# Reading a nanobody interface on a pentatricopeptide repeat protein

The target is a pentatricopeptide repeat-containing protein from Pentapetalae, a large group of flowering plants; the sequence here may be only one domain of it. Proteins of this family are built from repeated pairs of helices and typically bind RNA.

Target sequence: MNEDGVCVPSNHTYNILLGMFMKLGRMEIVKEIWNDIKGPDLDSYTLLIHGLCEKQKWKEACQFFDEMIERGLLPQNVTFETLYKGLIQSDKLRTWRRLKKKLDEESITFGSEFQNYNLKPYRR

The site lies mostly on helices. It combines a greasy, partly aromatic surface (F80, Y84, I88, L93, W96) with a strongly basic one (K85, R94, R97, K100). Q89 and N118 add polar character, and D91, in a loop, is an acidic spot among the positive charges.

The binder is a nanobody, a single antibody domain that reaches its target mainly through three loops, CDR1, CDR2 and CDR3. Residues are numbered sequentially along each chain, not by an antibody scheme.

Starting binder sequence: QVQLVESGGGLVQAGGSLRLSCAASGSISSDYIMGWYRQAPGKQRELVATIDDEGLTLYADSVKGRFTISRDNAKNTVYLQMNSLKPEDTAVYYCRHYDLEYDTDLSYWGQGTQVTVSS

The predicted pose of the binder on its target:
């Protein structure tokens, strides 16, 4: 609920709608829902990125992965593995290099097998 | 220019092990991904495992826990240790090198090595 008493859906509600319309293939509605969310959380980004990967929309998935990291949200190993596997299988290796470089710049390191060993704690 | 030479394929009984090697030579960049792909008769070539220049690995779900990719930087060689082999692992295995250093998507393939797993 916002300051004016106008009821704004929770992130939980938005995340249910995101998941539903992605499953239905209604990407135009997914984009409208996403634009309404005032502060997407980790679950919001995870749903969007995995849904985009399922639709093989690799560039968009990478853009939201970047945005998630820039907002200080720490990706789950399964999200990184899904994206990495999809990029390799689709021969989008330059895109993969850019994402890996971004993770290194933010001091996010996955181990020799996709594990989250060195996530940097944030205090800002 | 990168040349890849695979070795280590052969015939093995189910439950057995093989180790594939891929020796890379030529102008090897400092920013790359190397990997193994396989192609069974009548099927499309599929990813098996990759390793990048920093040692990050990825495995196909069908081989996770049974296969291990590794490398020896001194020899410019990548290995695929294949344990607990099954008949469905029968395929031609190809080594691949992706060069990422100069904003090109140059990749090189080896000629392949046959792996046959009998029941």
């Amino acid at each position: 609920m916002n300051e004016d008493g106008v009821c704004v859906p929770s992130n939980h509600t938005y995340n249910i709608l995101l998941g539903m319309f992605m499953k239905l293939g209604r990407m135009e509605i997914v984009k409208e829902i996403w634009n309404d969310i005032k502060g997407p959380d980790l679950d919001s980004y995870t749903l969007l990125i995995h849904g985009l990967c399922e639709k093989q929309k690799w560039k968009e998935a990478c853009q939201f992965f970047d945005e998630m990291i820039e907002r200080g949200l720490l990706p789950q190993n399964v999200t990184f593995e899904t994206l990495y596997k999809g990029l390799i299988q689709s021969d989008k290796l330059r895109t993969w290099r850019r994402l890996k470089k971004k993770l290194d710049e933010e001091s996010i390191t996955f181990g020799s097998e996709f594990q989250n060993y060195n996530l940097k704690p944030y205090r800002r | 220019q990168v040349q890849l030479v695979e070795s280590g394929g052969g015939l093995v009984q189910a439950g057995g092990s093989l180790r594939l090697s891929c020796a890379a030579s030529g102008s090897i960049s400092s920013d790359y991904i190397m990997g193994w792909y396989r192609q069974a008769p009548g099927k499309q070539r599929e990813l098996v495992a990759t390793i990048d220049d920093e040692g990050l690995t990825l495995y196909a779900d069908s081989v996770k826990g049974r296969f291990t990719i590794s490398r020896d930087n001194a020899k410019n060689t990548v290995y695929l240790q294949m344990n607990s082999l099954k008949p469905e692992d029968t395929a031609v295995y190809y080594c691949r090198h992706y060069d990422l250093e100069y904003d090109t998507d140059l990749s090189y393939w080896g000629q392949g090595t046959q792996v046959t797993v009998s029941s």

In the starting model, binder acids face target bases: D31 pairs with R97, E54 with K100, D61 with K85 and D105 with R94. Binder R96 reverses the pattern by pairing with the target's D91. Between these charges, binder residues I33, L47, L56, L58, Y98 and L100 cover the greasy surface. Every structure and every shift in binding described below is calculated, not observed in an experiment, and whether any of these designs really binds is unknown.

Each mutant is compared with the working design, the best one so far.

## D to A at position 103

D103 sits in CDR3. Its backbone hydrogen-bonds to the target's R94, and the residue also rests against that arginine. The change to A removes the acidic side chain.

Predicted binding is unchanged, and the working design stays as it was. A103 keeps only a faint contact with R94. The likely reading is that the acid at 103 contributes little.

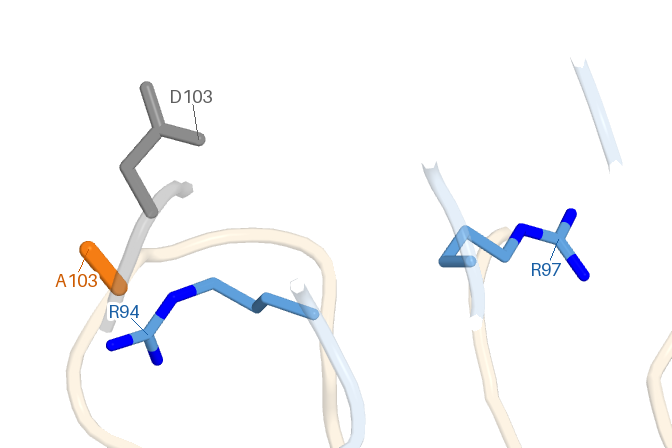
D to A at position 103, with the old side chain in gray, the new one in orange and target residues R94 and R97 in blue. Each close-up shows one of several predicted models, with close polar atoms joined by dashes; only those that persist from model to model count as bonds in the text.

## D to L at position 105

Two residues along CDR3, D105 forms a salt bridge with the target's R94. The change to L replaces a charged side chain with a greasy one.

This mutant ranks worse, so D105 is retained. The model gives no reliable placement for L105, so its contacts cannot be read. A plausible reason is charge: leucine cannot form a salt bridge with arginine.

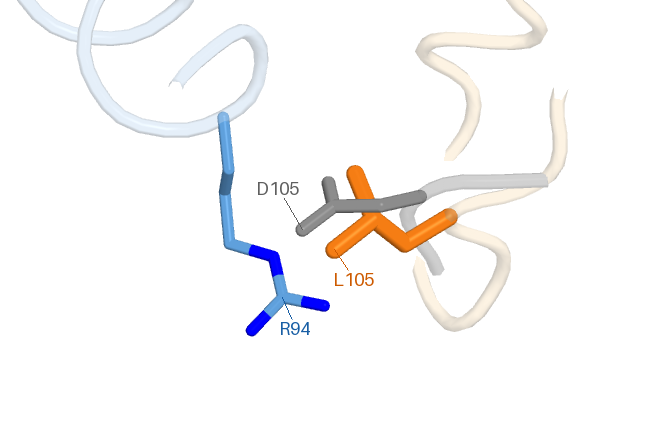
D to L at position 105, laid onto the earlier design's pose, near target residue R94.

## I to Q at position 33, L to I at position 56, T to W at position 104

Three changes come together. In CDR1, I33 lies against the target's W96. In CDR2, L56 fills a greasy area formed by F80, W96 and F114. In CDR3, T104 only grazes R94.

The trio is predicted to destabilize the complex strongly, and none of it is carried forward. None of the new side chains has a dependable modelled position. Polar glutamine is probably a poor match for W96, but the three effects cannot be separated.

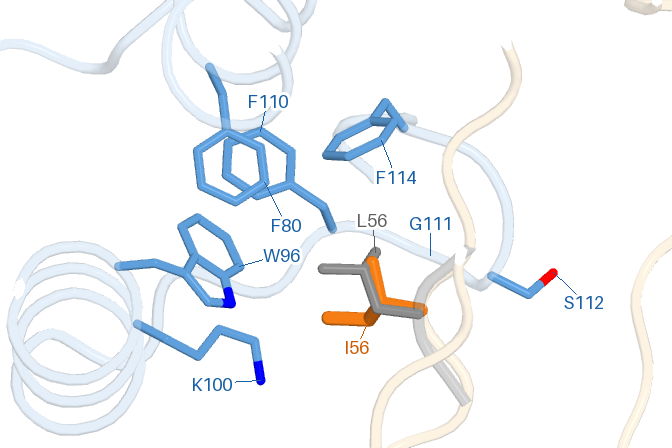
L to I at position 56, laid onto the earlier design's pose, among target residues including F80, W96 and F114.

## T to R at position 57, L to M at position 100, D to E at position 103

T57, in CDR2, makes slight contact with the target's E113. L100, in CDR3, covers L93 and R97 and also hydrogen-bonds to R97 through its backbone. D103 has the R94 contacts described earlier.

Predicted binding is unchanged, and the working design keeps its original residues. M100 still covers L93 and R97 but loses the backbone hydrogen bond, while R57 and E103 hold no lasting contact. I33 also leaves W96. Methionine is greasy like leucine, which may explain the contact that survives; the contacts do not show why the other losses cost nothing.

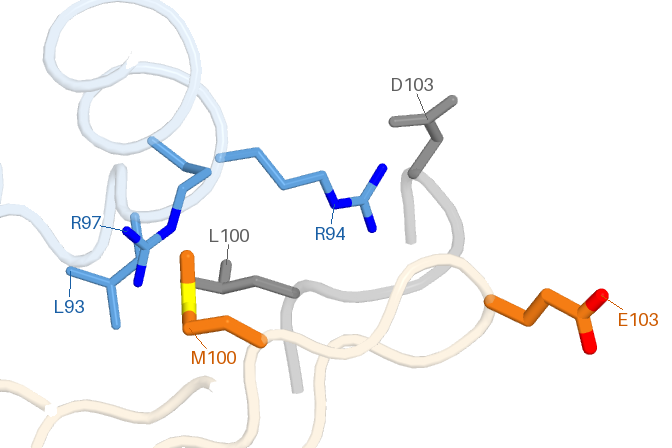
L to M at position 100 and D to E at position 103, near target residues L93, R94 and R97.

## Y to H at position 98, L to I at position 100

Both changes are in CDR3. Y98 rests on the target's L93, and L100 covers L93 and R97 while its backbone hydrogen-bonds to R97.

The predicted effect is neutral, so neither change is adopted. H98 still meets L93, and I100 still covers L93 and R97, without the backbone hydrogen bond. Elsewhere L56 gains contact with Y84, while D105 loses its salt bridge with R94. The swaps are mild, one ring for another and one greasy chain for another, which may be why little changes.

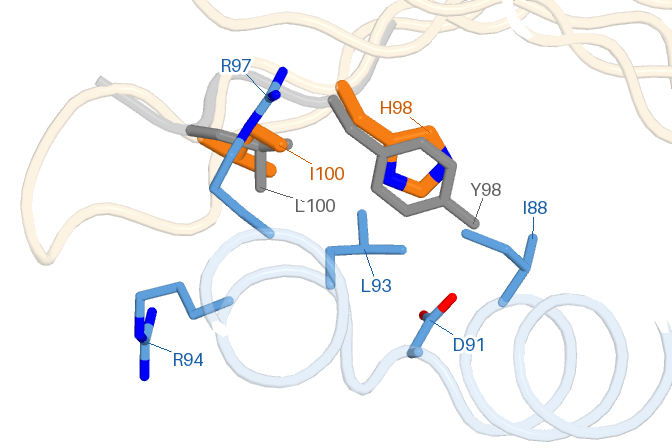
Y to H at position 98 and L to I at position 100, with target residues including L93, R94 and R97.

## E to I at position 54, R to K at position 96, Y to I at position 98

E54, in CDR2, pairs with the target's K100 but also sits near D104, a target acid that should repel it. In CDR3, R96 forms a salt bridge with D91, and Y98 rests on L93.

Predicted binding is reduced, and the working design is kept. No new side chain is placed reliably, so the model cannot say which contacts survive. Isoleucine at 54 would remove the attraction to K100 along with the repulsion from D104, but the loss cannot be assigned to any one change.

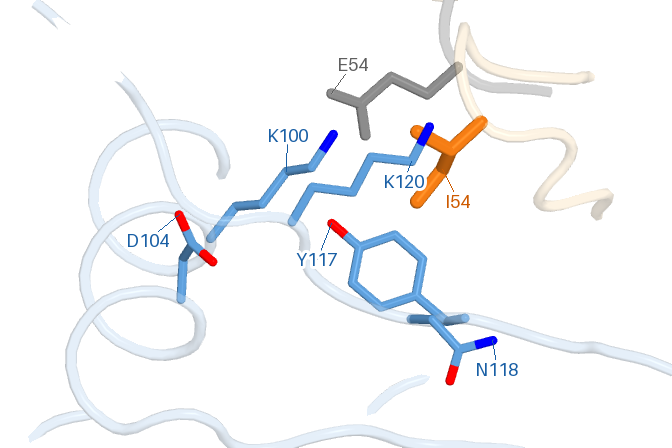
E to I at position 54, near target residues including K100, D104 and N118.

## Y to N at position 98

This change stands alone. Y98 still rests on the target's L93 in the working design; N is smaller, polar and has no ring.

Predicted binding is improved, and N98 joins the working design. It keeps its contact with L93 while the surroundings rearrange. D31 and D53 now form salt bridges with K100, and L56 reaches Y84. In exchange, I33 leaves W96, E54 loses K100 and D105 loses R94. The smaller, polar side chain may simply suit this spot better than a bulky ring.

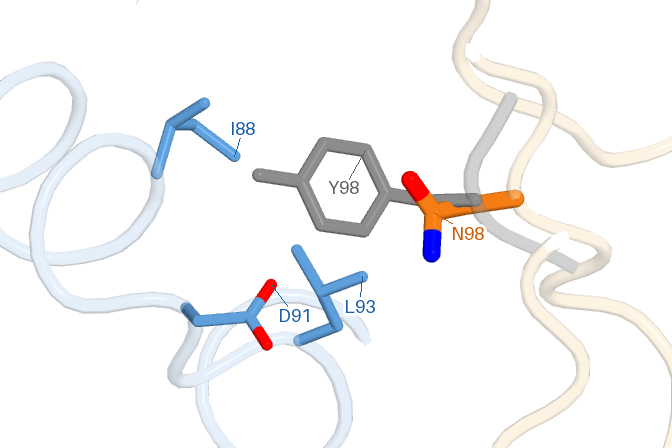
Y to N at position 98, near target residues I88, D91 and L93.

## E to L at position 54, L to V at position 58, S to D at position 107

With K100 now paired elsewhere, E54 is left with only its unfavorable neighbor, the target's D104. L58, also in CDR2, covers Y84, K85 and I88. S107, in CDR3, has no lasting contact.

This mutant ranks better, and all three changes are carried forward. L54 lightly meets K100, N118 and K120. V58 keeps its three partners and adds Q89, while D107 still touches nothing steadily. Nearby, T50 settles on I88, D52 hydrogen-bonds to Y84, and the backbone of Y59 hydrogen-bonds to Q89. Removing the like charge near D104 may help, though the gain belongs to the trio.

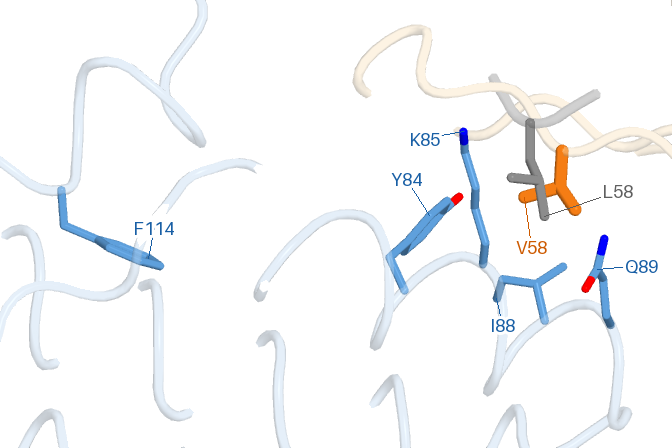
L to V at position 58, among target residues Y84, K85, I88, Q89 and F114.

## L to T at position 100, Y to F at position 102

In the current pose, L100 lies against the target's W96, and Y102 just reaches R97. Both are in CDR3.

The pair is predicted to destabilize the complex, so L100 and Y102 remain. T100 has only weak contact with R97 and K100, while F102 touches R97 as lightly as the tyrosine did. Threonine is smaller and more polar than leucine, a likely poorer partner for W96, although the two changes were not separated.

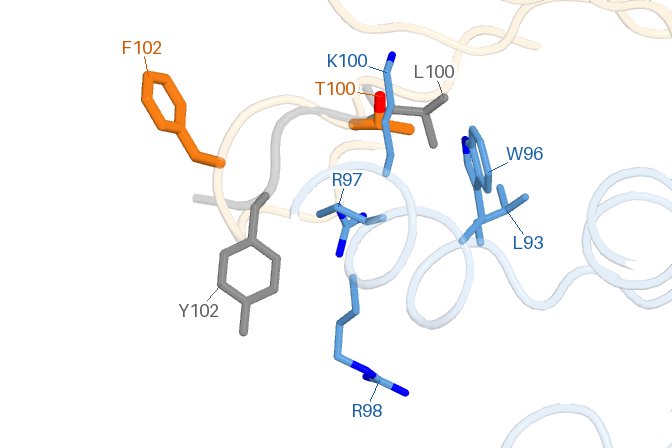
L to T at position 100 and Y to F at position 102, near target residues including W96, R97 and K100.

## D to S at position 53

D53 sits in CDR2 and forms a salt bridge with the target's K100. The single change to S keeps a small polar side chain but removes its charge.

The predicted effect is negative, and D53 stays. S53 has no lasting contact with the target. Loss of the attraction between aspartate and lysine is the likely reason.

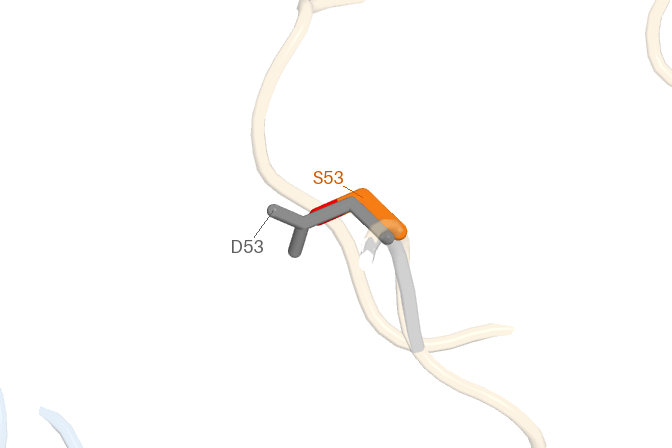
D to S at position 53, with the old binder laid onto the new pose and no target residue close enough to be drawn.

## V to I at position 58, L to Y at position 100

V58 covers the target's Y84, K85, I88 and Q89, and L100 rests on W96. One change adds a little greasy bulk in CDR2; the other puts a large ring into CDR3.

This mutant ranks far worse, and V58 and L100 are kept. Neither replacement has a trustworthy position in the model. Extra size at one or both positions may be hard to accommodate, but this pair cannot show which matters.

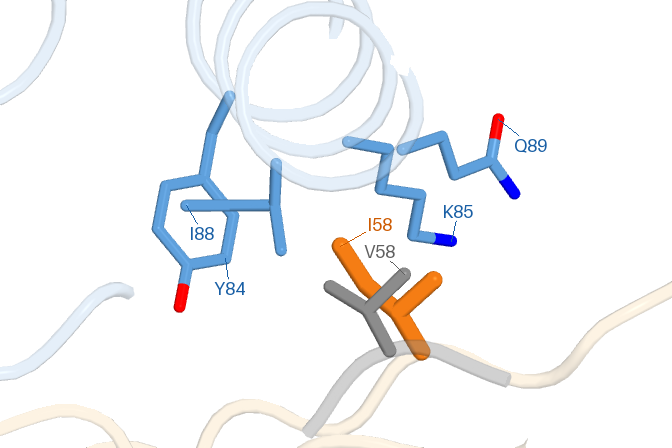
V to I at position 58, near target residues Y84, K85, I88 and Q89.

## E to Y at position 101, T to V at position 104

In CDR3, E101 only brushes the target's R97, and T104 has no lasting contact.

Predicted binding is improved, and both changes enter the working design. Neither Y101 nor V104 touches the target steadily, yet the whole pose shifts. D31 now bonds to R97 through both a salt bridge and its backbone, and the backbone of N98 also hydrogen-bonds to R97. The contacts do not explain how the two changes bring this about.

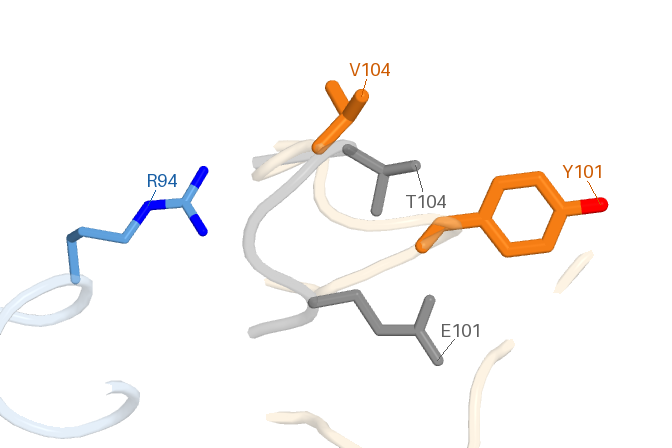
E to Y at position 101 and T to V at position 104, with the old binder laid onto the new pose near target residue R94.

## D to G at position 53, L to Y at position 54

These CDR2 neighbors share a partner: D53 forms a salt bridge with the target's K100, and L54 rests against the same lysine.

Predicted binding is reduced, and neither change is kept. The pose moves, G53 loses its lasting contact, and Y54 still lies on K100. Glycine has no charge to offer lysine, a likely cost, though the tyrosine may also contribute.

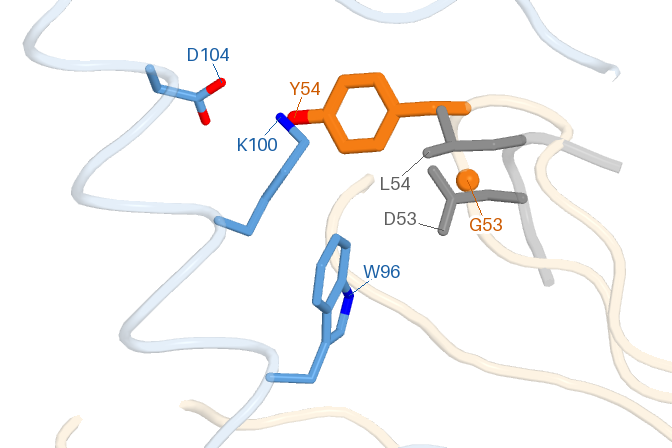
D to G at position 53 and L to Y at position 54, near target residues W96, K100 and D104.

## L to V at position 56, D to S at position 99

L56 covers the target's F80, Y84 and W96 from CDR2. D99, in CDR3, grazes R97.

The mutant ranks worse, leaving the working design intact. V56 holds only Y84, and S99 still grazes R97. As the pose shifts, I33 gains I88 and W96 and D52 meets W96, but D31 loses its backbone hydrogen bond to R97 and V58 loses Y84. Valine is smaller than leucine, which may explain its narrower reach; the share due to S99 is unknown.

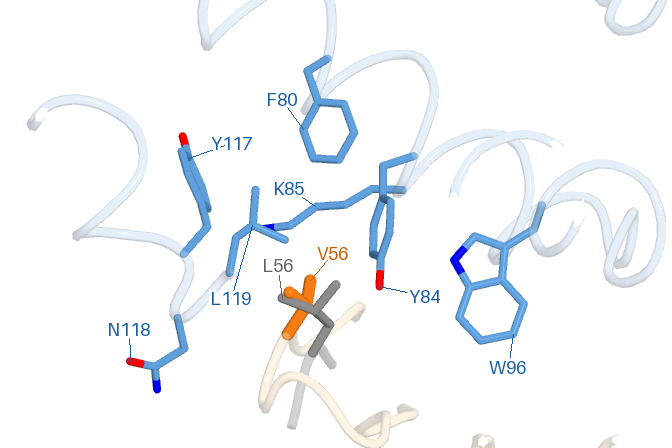
L to V at position 56, among target residues including F80, Y84 and W96.

## D to E at position 31, I to V at position 33, T to V at position 57

In CDR1, D31 pairs with the target's R97 and K100, with its backbone also bonding to R97, while I33 covers L93 and R97. T57, in CDR2, makes slight contact with Y84.

Predicted binding is strongly reduced, and all three original residues stay. In a shifted pose, E31 and V33 keep only weak contact with their former partners, while V57 lightly meets Y84 and K85. D52 trades its hydrogen bond to Y84 for one to W96. Glutamate has the same charge as aspartate but is longer, so size may matter at 31; the trio does not isolate it.

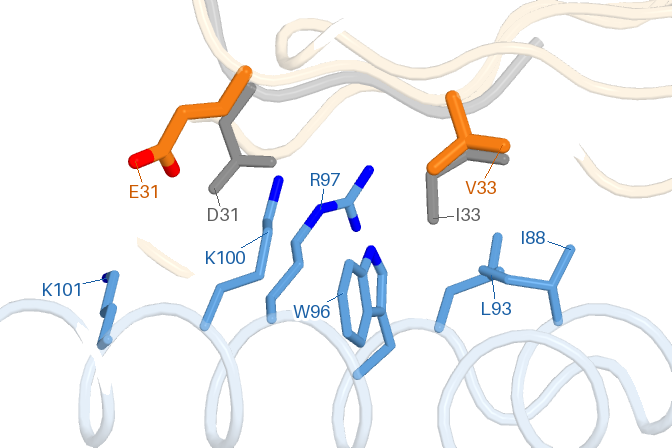
D to E at position 31 and I to V at position 33, near target residues including L93, W96, R97 and K100.

## V to L at position 58, Y to E at position 101

V58 covers the target's Y84, K85, I88 and Q89. Y101 has no lasting contact.

The pair ranks far worse, and the working design stands. L58 keeps K85 and I88 but loses Y84 and Q89, and E101 still touches nothing steadily. L56 gains F114, while T50 loses I88 and D105 loses its salt bridges with R94 and R97. The bulkier leucine may fit this surroundings less well, but the result belongs to both changes.

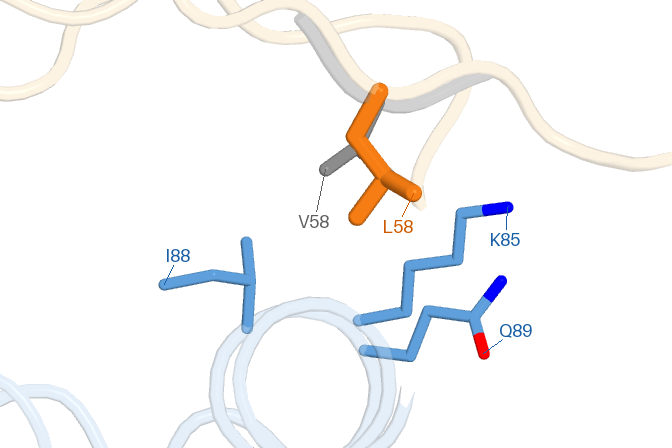
V to L at position 58, with the old binder laid onto the new pose near target residues K85, I88 and Q89.

## The best design

The best design carries six changes from the start: E to L at 54, L to V at 58, Y to N at 98, E to Y at 101, T to V at 104 and S to D at 107. It ranks far better than the starting design, and its modelled interface is moderately confident.

Final binder sequence: QVQLVESGGGLVQAGGSLRLSCAASGSISSDYIMGWYRQAPGKQRELVATIDDLGLTVYADSVKGRFTISRDNAKNTVYLQMNSLKPEDTAVYYCRHNDLYYDVDLDYWGQGTQVTVSS

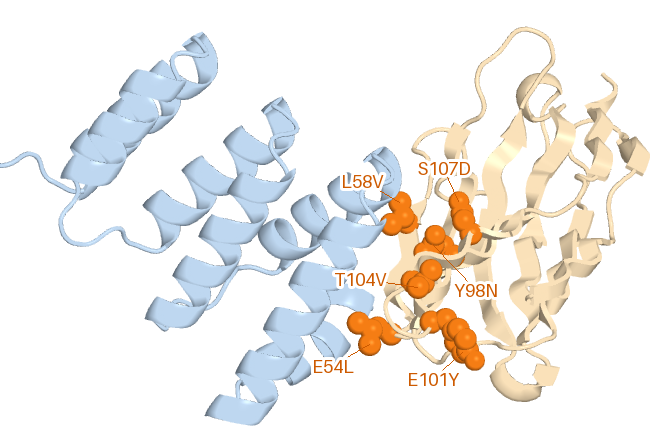
The whole final complex, with the target in pale blue, the binder in pale orange and the side chains that differ from the start as orange spheres.

## What this target wants from a binder

The predictions favor short acids facing the basic surface. D53, opposite K100, has the clearest support: serine alone ranks worse, and glycine does too, alongside another change. D31, facing R97 and K100, looks valuable, but glutamate was tried only in a group. Leucine alone at 105 also ranks worse, yet the improved N98 mutant lacks the D105 salt bridge in its model, so that contact's weight is uncertain. R96 answers the target's D91; lysine there was tested only within a losing trio.

The greasy surface favors apolar side chains of the right size. I33 and L56 fare best unchanged, though every alternative came with other changes. At 58, valine arrives in an improved trio, while isoleucine and leucine later appear in losing pairs. At 100, methionine and isoleucine are tolerated in neutral mutants, whereas threonine and tyrosine occur in losing ones.

Asparagine at 98 is the clearest single gain. Leucine at 54 belongs to an improved group, but isoleucine and tyrosine there do not, so losing the glutamate is no guarantee of success. Position 103 appears forgiving, and 101 and 104 can matter without steady contact, for reasons the model leaves open.

What to avoid, then, is removing the acid at 53, placing polar groups against W96, or assuming that a greasy side chain of any size will do.